Biochemist: What are we starting from, and how does it sit? I have two sequences.

The target, tellurite resistance protein TehB from Burkholderiales: MTCSPHPAAVTAAPSAWVQRFAHLLPPGAQVLDLACGSGRHARWLAAQGHAVTGVDRDAHALAALPPEVDTLVADLENAPWPLPDRHFDAVVVTNYLWRPLWPQVLASIRPGGVLLYETFAQGNAAYGKPSRPDFLLAPGELLQVCAGWTVVAYEHGLLRQPERVVQRVAAIAPGLTASPPVALSA

The starting nanobody: QVQLVESGGGLVQAGDSLRLSCAASGRTSSIRAVAWFRQAPGKEREFVAAISWRHGNPYYADSVRGRFTISKDNAKNTVNLRMNSLKSEDTAIYYCAANGLPLYYGYFSEEEFDYWGQGTQVTVSS

Structure prediction before any mutation:
């Protein structure tokens, strides 16, 4: 028996944001899909040849992921950071916000590595849940989190189908030396 | 069925290094993770280190982090534990275990592992 994930959640397509900026990842990148749920990004990125680790508290969701995705059951909010020995070429976070975690998320990204972050933001209360301010990114918040990083793209606004307000960023961690310009599109 | 056979135990002095090996055989395609546990006399069995089977991603108990290294030799279906800077409190029987379910960080419980080796003794004298 499962109080199973909604079938759409298991088969949900990767975010258009993740798809748009996946070209920033080197071939065969080490990727963390943090709070990955049913693993729509983990599955998609693994199919692109990346070495993906999916982390979530939902052991049922993780057990359903294909064997080419490494999985780790963890409580990101009430336990220590679960990956102190790992560093990644990219970290993907979608539909998840736990602000105390940000220093660990950023530190887990290698110099020149990529952050793709997308979650609900101020304005979403008019369209649905989440609606409480502590679950919503404040205007400009991801820009502040990525201070000192190269922000490739940043958006805060209304998406449709379904209607929701999100904030999202594609950002590159500082390197040891200056980097050449990155492509804004594949 | 998966069979696990440990080797490499022995008597060493504090500060020495030792390498344990765990050879897996049988239906190894069902394995998601392999771990080392240890049991000192009069103590409960405790987690030492684990490695994911497919990608070789390591996880360590706090007491061994920085001193022990877990790795996998895919050609031999063997998981190795290199133990550096050994201390007398590392004295224990070391067990290899395998699991077909996702690993739980922060609490690697022995009941999450389906298959177990017979153990190999490590003794660290000072």
């Amino acid at each position: 028996m499962t109080c199973s994930p909604h079938p759409a959640a298991v088969t949900a397509a990767p975010s258009a944001w993740v798809q748009r900026f996946a070209h920033l990842l080197p071939p065969g990148a080490q990727v963390l899909d943090l709070a990955c749920g049913s693993g729509r990004h983990a599955r998609w990125l693994a199919a692109q040849g990346h070495a993906v680790t999916g982390v979530d508290r939902d052991a049922h969701a993780l057990a359903a992921l294909p064997p080419e995705v490494d999985t780790l059951v963890a409580d990101l909010e009430n336990a220590p950071w679960p990956l102190p020995d790992r560093h990644f070429d990219a970290v993907v976070v979608t539909n998840y916000l736990w602000r105390p975690l940000w220093p660990q998320v950023l530190a887990s990204i290698r110099p020149g590595g990529v952050l793709l972050y997308e979650t609900f933001a101020q304005g979403n209360a008019a369209y649905g849940k989440p609606s409480r301010p502590d679950f919503l990114l404040a205007p400009g918040e991801l820009l502040q989190v990525c201070a000192g990083w190269t922000v490739v793209a940043y958006e805060h606004g209304l998406l449709r189908q379904p209607e929701r307000v999100v904030q999202r960023v594609a950002a590159i961690a500082p390197g040891l030396t200056a980097s050449p310009p990155v492509a804004l599109s594949a | 069925q998966v069979q696990l056979v440990e080797s490499g135990g022995g008597l060493v002095q504090a500060g020495d290094s030792l390498r344990l090996s765990c050879a897996a055989s049988g239906r190894t395609s069902s394995i998601r993770a392999v771990a080392w546990f240890r049991q000192a006399p009069g103590k409960e069995r405790e987690f030492v280190a684990a490695i994911s089977w497919r990608h070789g991603n390591p996880y360590y108990a706090d007491s061994v982090r920085g001193r022990f290294t877990i790795s996998k030799d895919n050609a031999k279906n063997t998981v190795n534990l290199r133990m550096n800077s050994l201390k007398s409190e590392d004295t224990a029987i070391y067990y290899c275990a395998a699991n077909g379910l996702p690993l739980y960080y922060g609490y690697f419980s022995e009941e999450e592992f389906d298959y177990w080796g017979q153990g190999t003794q490590v003794t660290v004298s000072s």

Structural biologist: It has no reliable modelled position on the target. Every structure and outcome here comes from computation, not from an assay. Residues are numbered sequentially along each chain, without an antibody numbering scheme, and each design is built on the best design so far and compared with it.

Biochemist: Do the binder substitutions Asn57Ile and Tyr59Trp, in CDR2, strengthen or weaken the complex?

Structural biologist: They strengthen it greatly in the prediction, and both are carried forward. A defined pose appears, with Ile57 against target Arg86 and Phe88. Trp59 rests on target Leu72 and Leu83 and hydrogen-bonds to the Pro82 backbone. Extra hydrophobic surface probably helps, though neither change is tested alone.

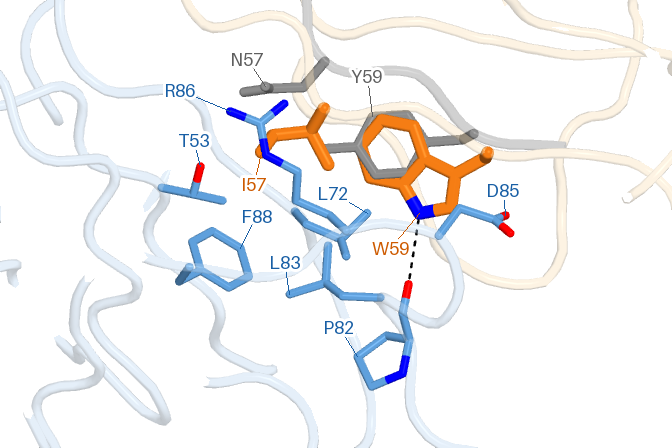
Asn57Ile and Tyr59Trp near target Leu72, Pro82, Leu83, Arg86 and Phe88, with old side chains gray, new ones orange and target residues blue. The close-ups each come from a single predicted structure, whose polar contacts are dashed; some don't hold up in repeat predictions, and the text doesn't count them.

Biochemist: Which direction does binding move with Ser52Thr, Ile57Phe and Trp59Tyr?

Structural biologist: Downward, as modelled, so we drop them. Thr52 keeps serine's hydrogen bond to target Asp70. Phe57 trades target Phe88 for Asp70, while Tyr59 loses target Leu83 and the Pro82 bond. Binder Arg54 and Gly56 also lose backbone hydrogen bonds, suggesting that CDR2 sits less well.

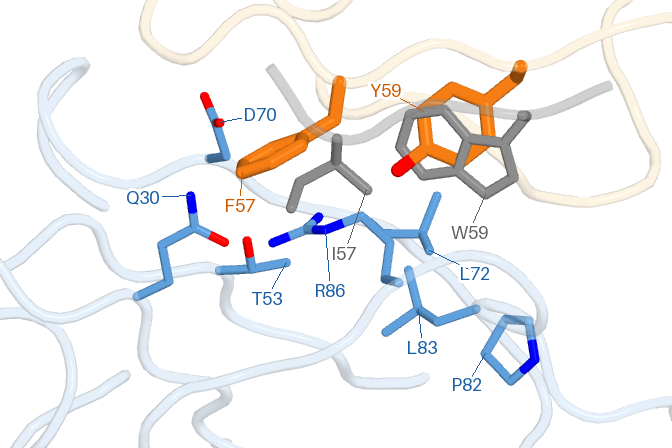
Ile57Phe and Trp59Tyr near target Asp70, Leu72, Pro82, Leu83 and Arg86.

Biochemist: If the binder carried Ser30Thr, Arg54Asn and Tyr107Arg, would binding get stronger?

Structural biologist: Yes, much stronger by prediction, and all three stay. Arg54 lay against target Asp70 and bonded to it through its backbone. Asn54 keeps that, touches target Glu68, and adds hydrogen bonds to Asp70 and the Pro67 backbone. Positions 30 and 107 make no lasting contact, so the compact amide is the likeliest contributor.

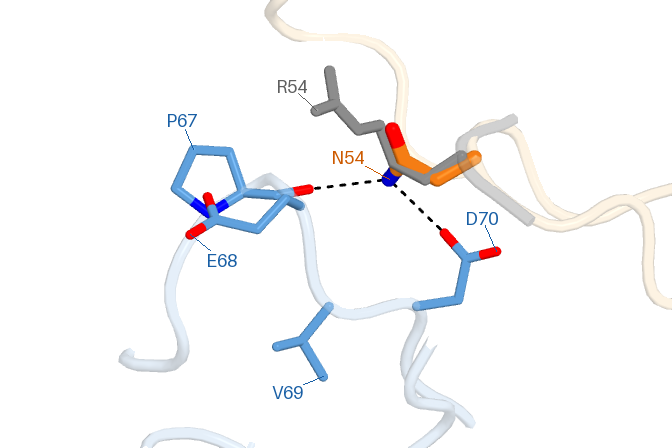
Arg54Asn beside target Pro67, Glu68, Val69 and Asp70.

Biochemist: What do Ile57Val, Leu103Met and Tyr105Ser do to the complex?

Structural biologist: They are predicted to weaken it severely, leaving no dependable pose. In CDR3, Leu103 and Tyr105 both covered target Leu72 and paired backbones with Val73, as neighboring strands do. Serine gives up hydrophobic cover and valine shortens residue 57, but the blame can't be divided.

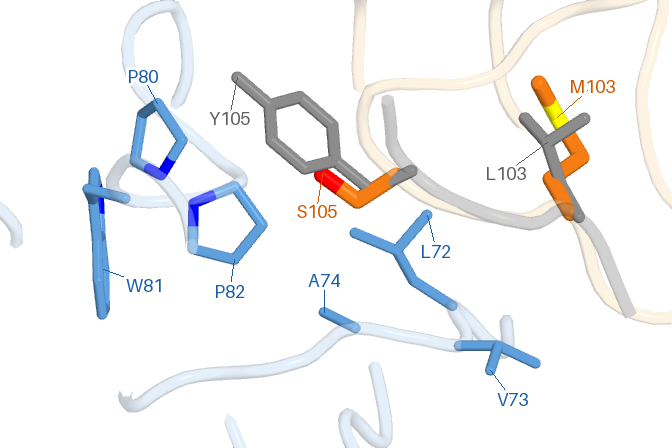
Tyr105Ser and Leu103Met near target Leu72, Val73, Trp81 and Pro82.

Biochemist: Which way does binding go with Asn54Asp and Gly56Ala?

Structural biologist: Sharply downward in the model, and the placement becomes uncertain. Aspartate would put negative charge beside target Glu68 and Asp70 and remove a hydrogen-bond donor. Gly56 bonded through its backbone to target Arg86, and alanine may not suit that geometry.

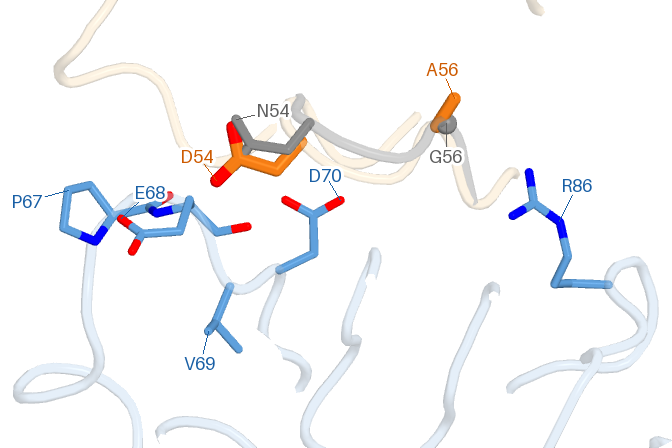
Asn54Asp and Gly56Ala, laid onto the earlier design's pose, near target Pro67, Glu68, Asp70 and Arg86.

Biochemist: Would Ser52Thr, Asn54His, His55Lys and Tyr105Met make binding stronger?

Structural biologist: No, it is expected to weaken greatly, with no trustworthy pose. His55 lay against target Ala51, Val52 and Asp70 and hydrogen-bonded to the Glu68 backbone. A flexible lysine may replace that ring poorly, although the other changes cloud the picture.

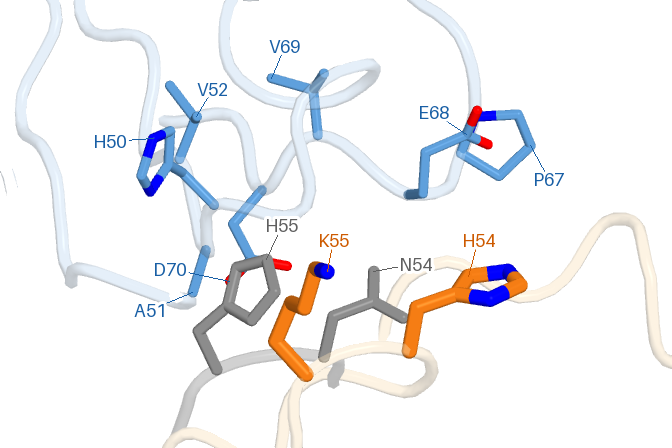
His55Lys and Asn54His near target Ala51, Val52, Glu68 and Asp70.

Biochemist: Do Gly56Gln and Pro102Trp strengthen or weaken the complex?

Structural biologist: They weaken it badly in the prediction, which settles on no clear arrangement. Pro102 nestled against Leu62 and Ala63 on a target helix, where tryptophan may be too large. Losing Gly56 could also be responsible.

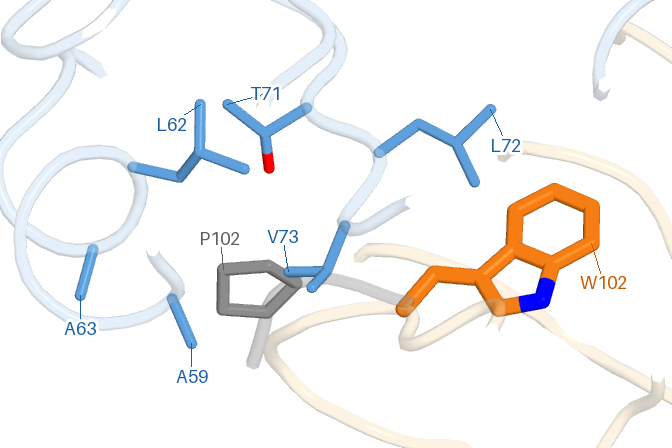
Pro102Trp near target Ala59, Leu62, Ala63 and Thr71.

Biochemist: Where does binding move with Tyr105Val and Glu112Asp?

Structural biologist: Upward, by computation, and both are kept. Val105 loses tyrosine's contact with target Trp81 but retains Leu72, Pro82 and the backbone pairing with Val73. Binder Pro102 and Leu103 now reach target Thr71, the latter backbone to backbone. Valine favors strand geometry, which may help, while residue 112 has no persistent target contact.

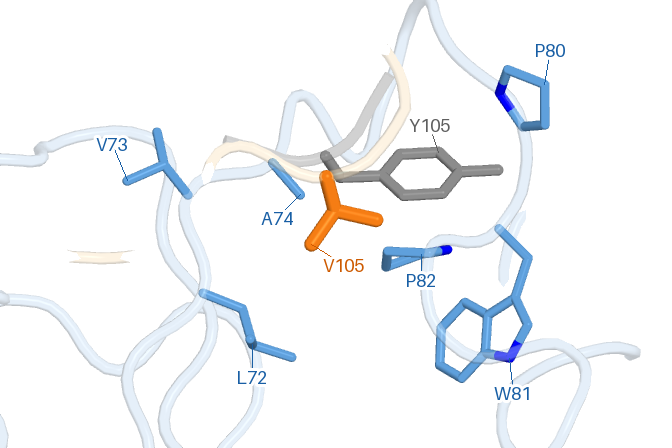
Tyr105Val near target Leu72, Val73, Trp81 and Pro82.

Biochemist: With Asn54Arg and Tyr104Leu, would the binder hold more tightly?

Structural biologist: No, predicted binding weakens instead. Arg54 lacks asparagine's side-chain hydrogen bonds to target Asp70 and the Pro67 backbone. Leu104 still touches target Val73 but misses Ala59, which tyrosine reached. Even beside acidic residues, fit seems to matter more than positive charge.

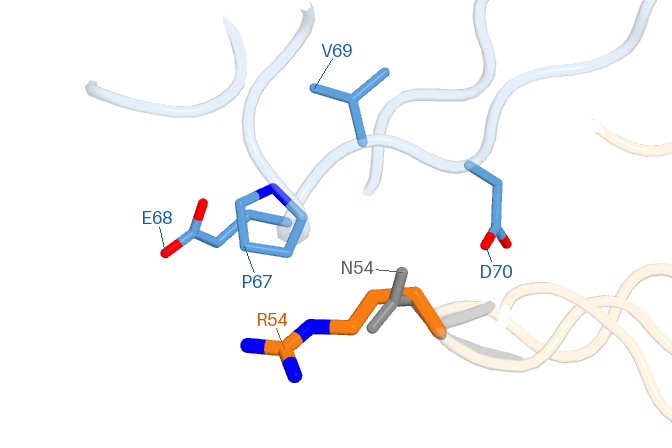
Asn54Arg beside target Pro67, Glu68 and Asp70.

Biochemist: Is the complex stronger or weaker with Ser52Thr, Trp59Tyr, Asn99Lys and Leu101Glu?

Structural biologist: Stronger in the model, and all four go forward. Thr52 holds target Asp70 as serine did, and Tyr59 preserves tryptophan's contacts with target Leu72 and Pro82. Lys99 makes no regular contact, and Glu101 only grazes target Ala63. Binder Arg32 gains a bond to the target Leu65 backbone, while binder Arg65 loses a salt bridge to Asp85. These contacts don't clearly explain the gain. They do make Ile57Phe the likelier culprit in the earlier design sharing Thr52 and Tyr59.

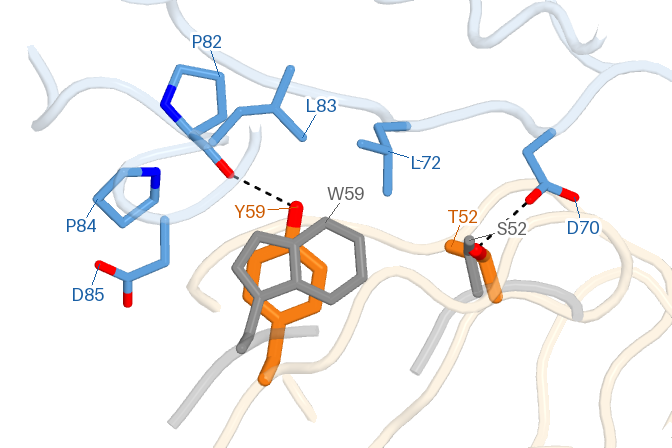
Trp59Tyr and Ser52Thr near target Asp70, Leu72, Pro82 and Leu83.

Biochemist: Which direction does binding take with Ile57Met, Pro102Gly and Leu103Gly?

Structural biologist: Steeply downward, the model predicts, with no credible pose. Ile57 had been resting on target Thr53, Leu83 and Arg86. The glycines strip away side chains that covered the target's helix and Leu72, and probably loosen the CDR3 stretch that pairs with its strand.

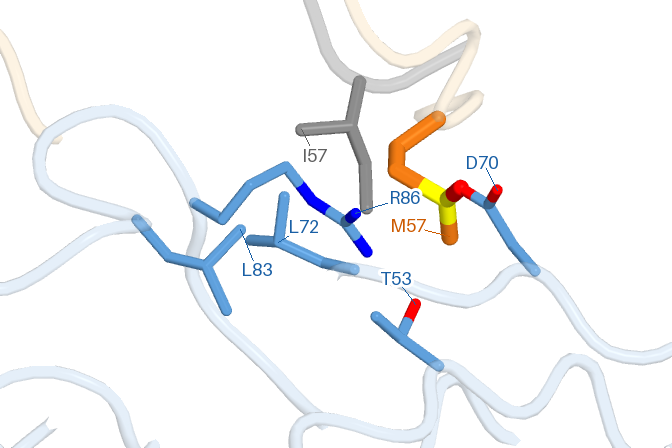
Ile57Met near target Thr53, Leu83 and Arg86.

Biochemist: If it carried Arg32Gly and Val105Thr, would binding improve?

Structural biologist: No, it is predicted to fall a long way, and the docking becomes unreliable. Arg32, in CDR1, hydrogen-bonded to target Thr71 and the backbones of Ala63 and Leu65, beyond any glycine's reach. Threonine resembles valine in shape but brings a hydroxyl toward nonpolar target Leu72, Ala74 and Pro82. Either could hurt.

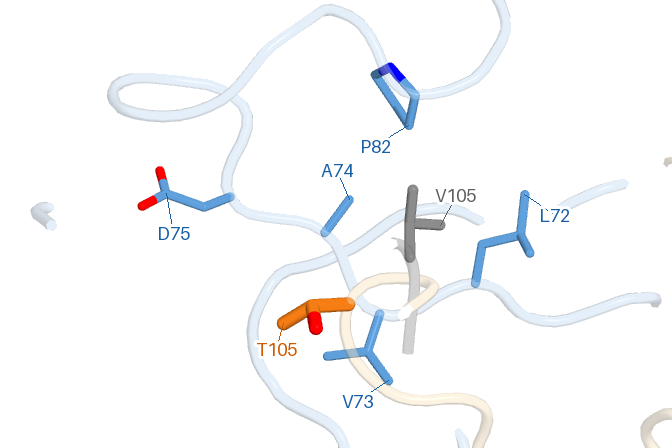
Val105Thr, laid onto the earlier design's pose, near target Leu72, Val73, Ala74 and Pro82.

Biochemist: Do Arg32Pro, Asn54Gln and Pro102Gly strengthen or weaken the complex?

Structural biologist: They weaken it greatly, as computed, and no pose is convincing. Proline cannot donate Arg32's hydrogen bonds, glutamine may overshoot Asn54's partners, and glycine gives up Pro102's fit against the target helix. Their separate effects are unknown.

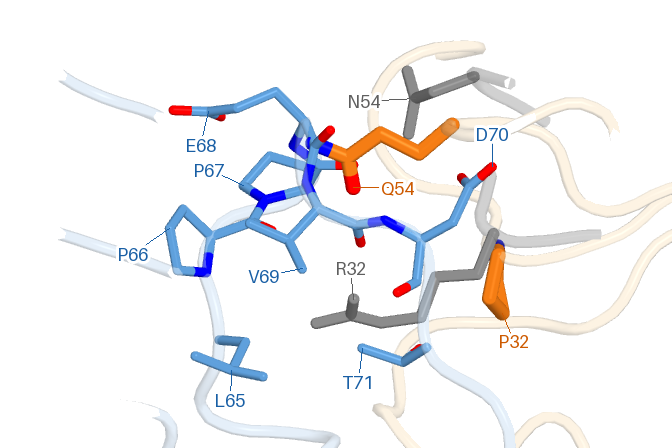
Asn54Gln and Arg32Pro, laid onto the earlier design's pose, near target Leu65, Pro67, Asp70 and Thr71.

Biochemist: How does binding shift with Asn54Tyr and His55Trp?

Structural biologist: Downward in the prediction, though a pose survives. Tyr54 keeps the backbone bond to target Asp70 but loses the amide's hydrogen bonds. Trp55 still lies on target Ala51 and Asp70, yet lets go of Val52 and Arg86. Larger rings seem to fit this polar patch less well.

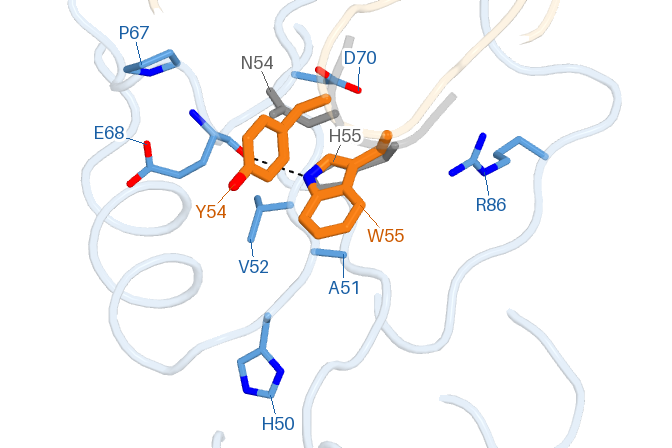
His55Trp and Asn54Tyr near target Ala51, Val52, Pro67, Asp70 and Arg86.

Biochemist: Would Val105Tyr, Glu110Pro and Asp112Glu give stronger binding?

Structural biologist: No, modelled binding stays about the same, so the best design so far stands. Tyr105 exchanges target Ala74 for Pro80 and keeps the Val73 pairing, while binder Arg32 and Leu103 lose their bonds to target Thr71. Positions 110 and 112 form no stable contact. Valine's apparent edge over tyrosine may therefore depend on context.

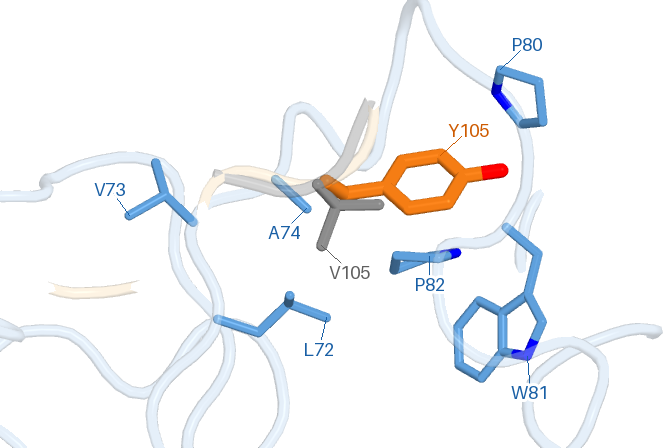
Val105Tyr near target Leu72, Ala74, Pro80 and Pro82.

Biochemist: Do Tyr59Arg and Tyr104Pro make the complex stronger or weaker?

Structural biologist: Much weaker, by prediction. Arg59 keeps the bond to the target Pro82 backbone but uncovers Leu72. Pro104 leaves target Ala59 for Leu62 and Thr71, and binder Arg32 loses its bonds to the target backbone. Both aromatic rings are gone, which plausibly costs packing.

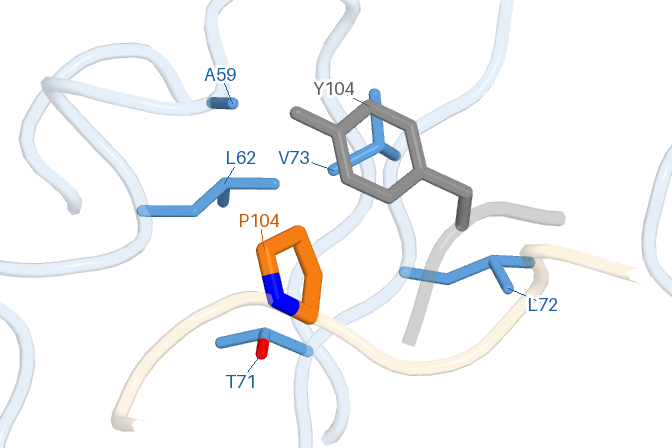
Tyr104Pro near target Ala59, Leu62, Thr71 and Val73, with the old binder laid onto the new pose.

Biochemist: Which design is best overall?

Structural biologist: The one that added Ser52Thr, Trp59Tyr, Asn99Lys and Leu101Glu. It also carries Ser30Thr, Arg54Asn, Asn57Ile, Tyr105Val, Tyr107Arg and Glu112Asp, with position 59 back at its original tyrosine. Its predicted binding is far better than the start's, and its modelled interface is well defined.

Its sequence is: QVQLVESGGGLVQAGDSLRLSCAASGRTSTIRAVAWFRQAPGKEREFVAAITWNHGIPYYADSVRGRFTISKDNAKNTVNLRMNSLKSEDTAIYYCAAKGEPLYVGRFSEEDFDYWGQGTQVTVSS

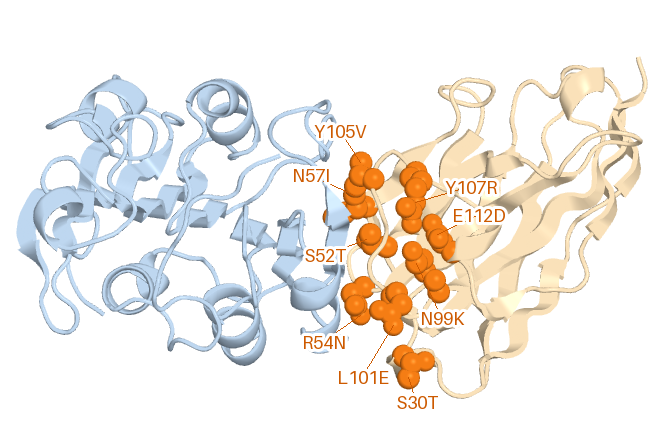
The whole final complex, with the target pale blue, the binder pale orange and side chains that differ from the start as orange spheres.

Biochemist: So what does this target want from a binder?

Structural biologist: The predictions favor a binder that grips the target strand from Asp70 to Ala74. In CDR3, they favor Leu103 and valine or tyrosine at 105, pairing with the strand's backbone and covering Leu72, while Pro102 and Tyr104 meet the nearby helix. In CDR2, they favor serine or threonine at 52, Asn54 and His55 around target Asp70, then glycine at 56, isoleucine at 57 and an aromatic ring at 59. CDR1 contributes Arg32, whose long side chain reaches the target backbone.

They disfavor charged or bulky replacements for Asn54, side chains at 56, glycines at 102 and 103, small polar residues at 105, and losing Arg32. Since the substitutions always came in groups, each of these preferences is an inference.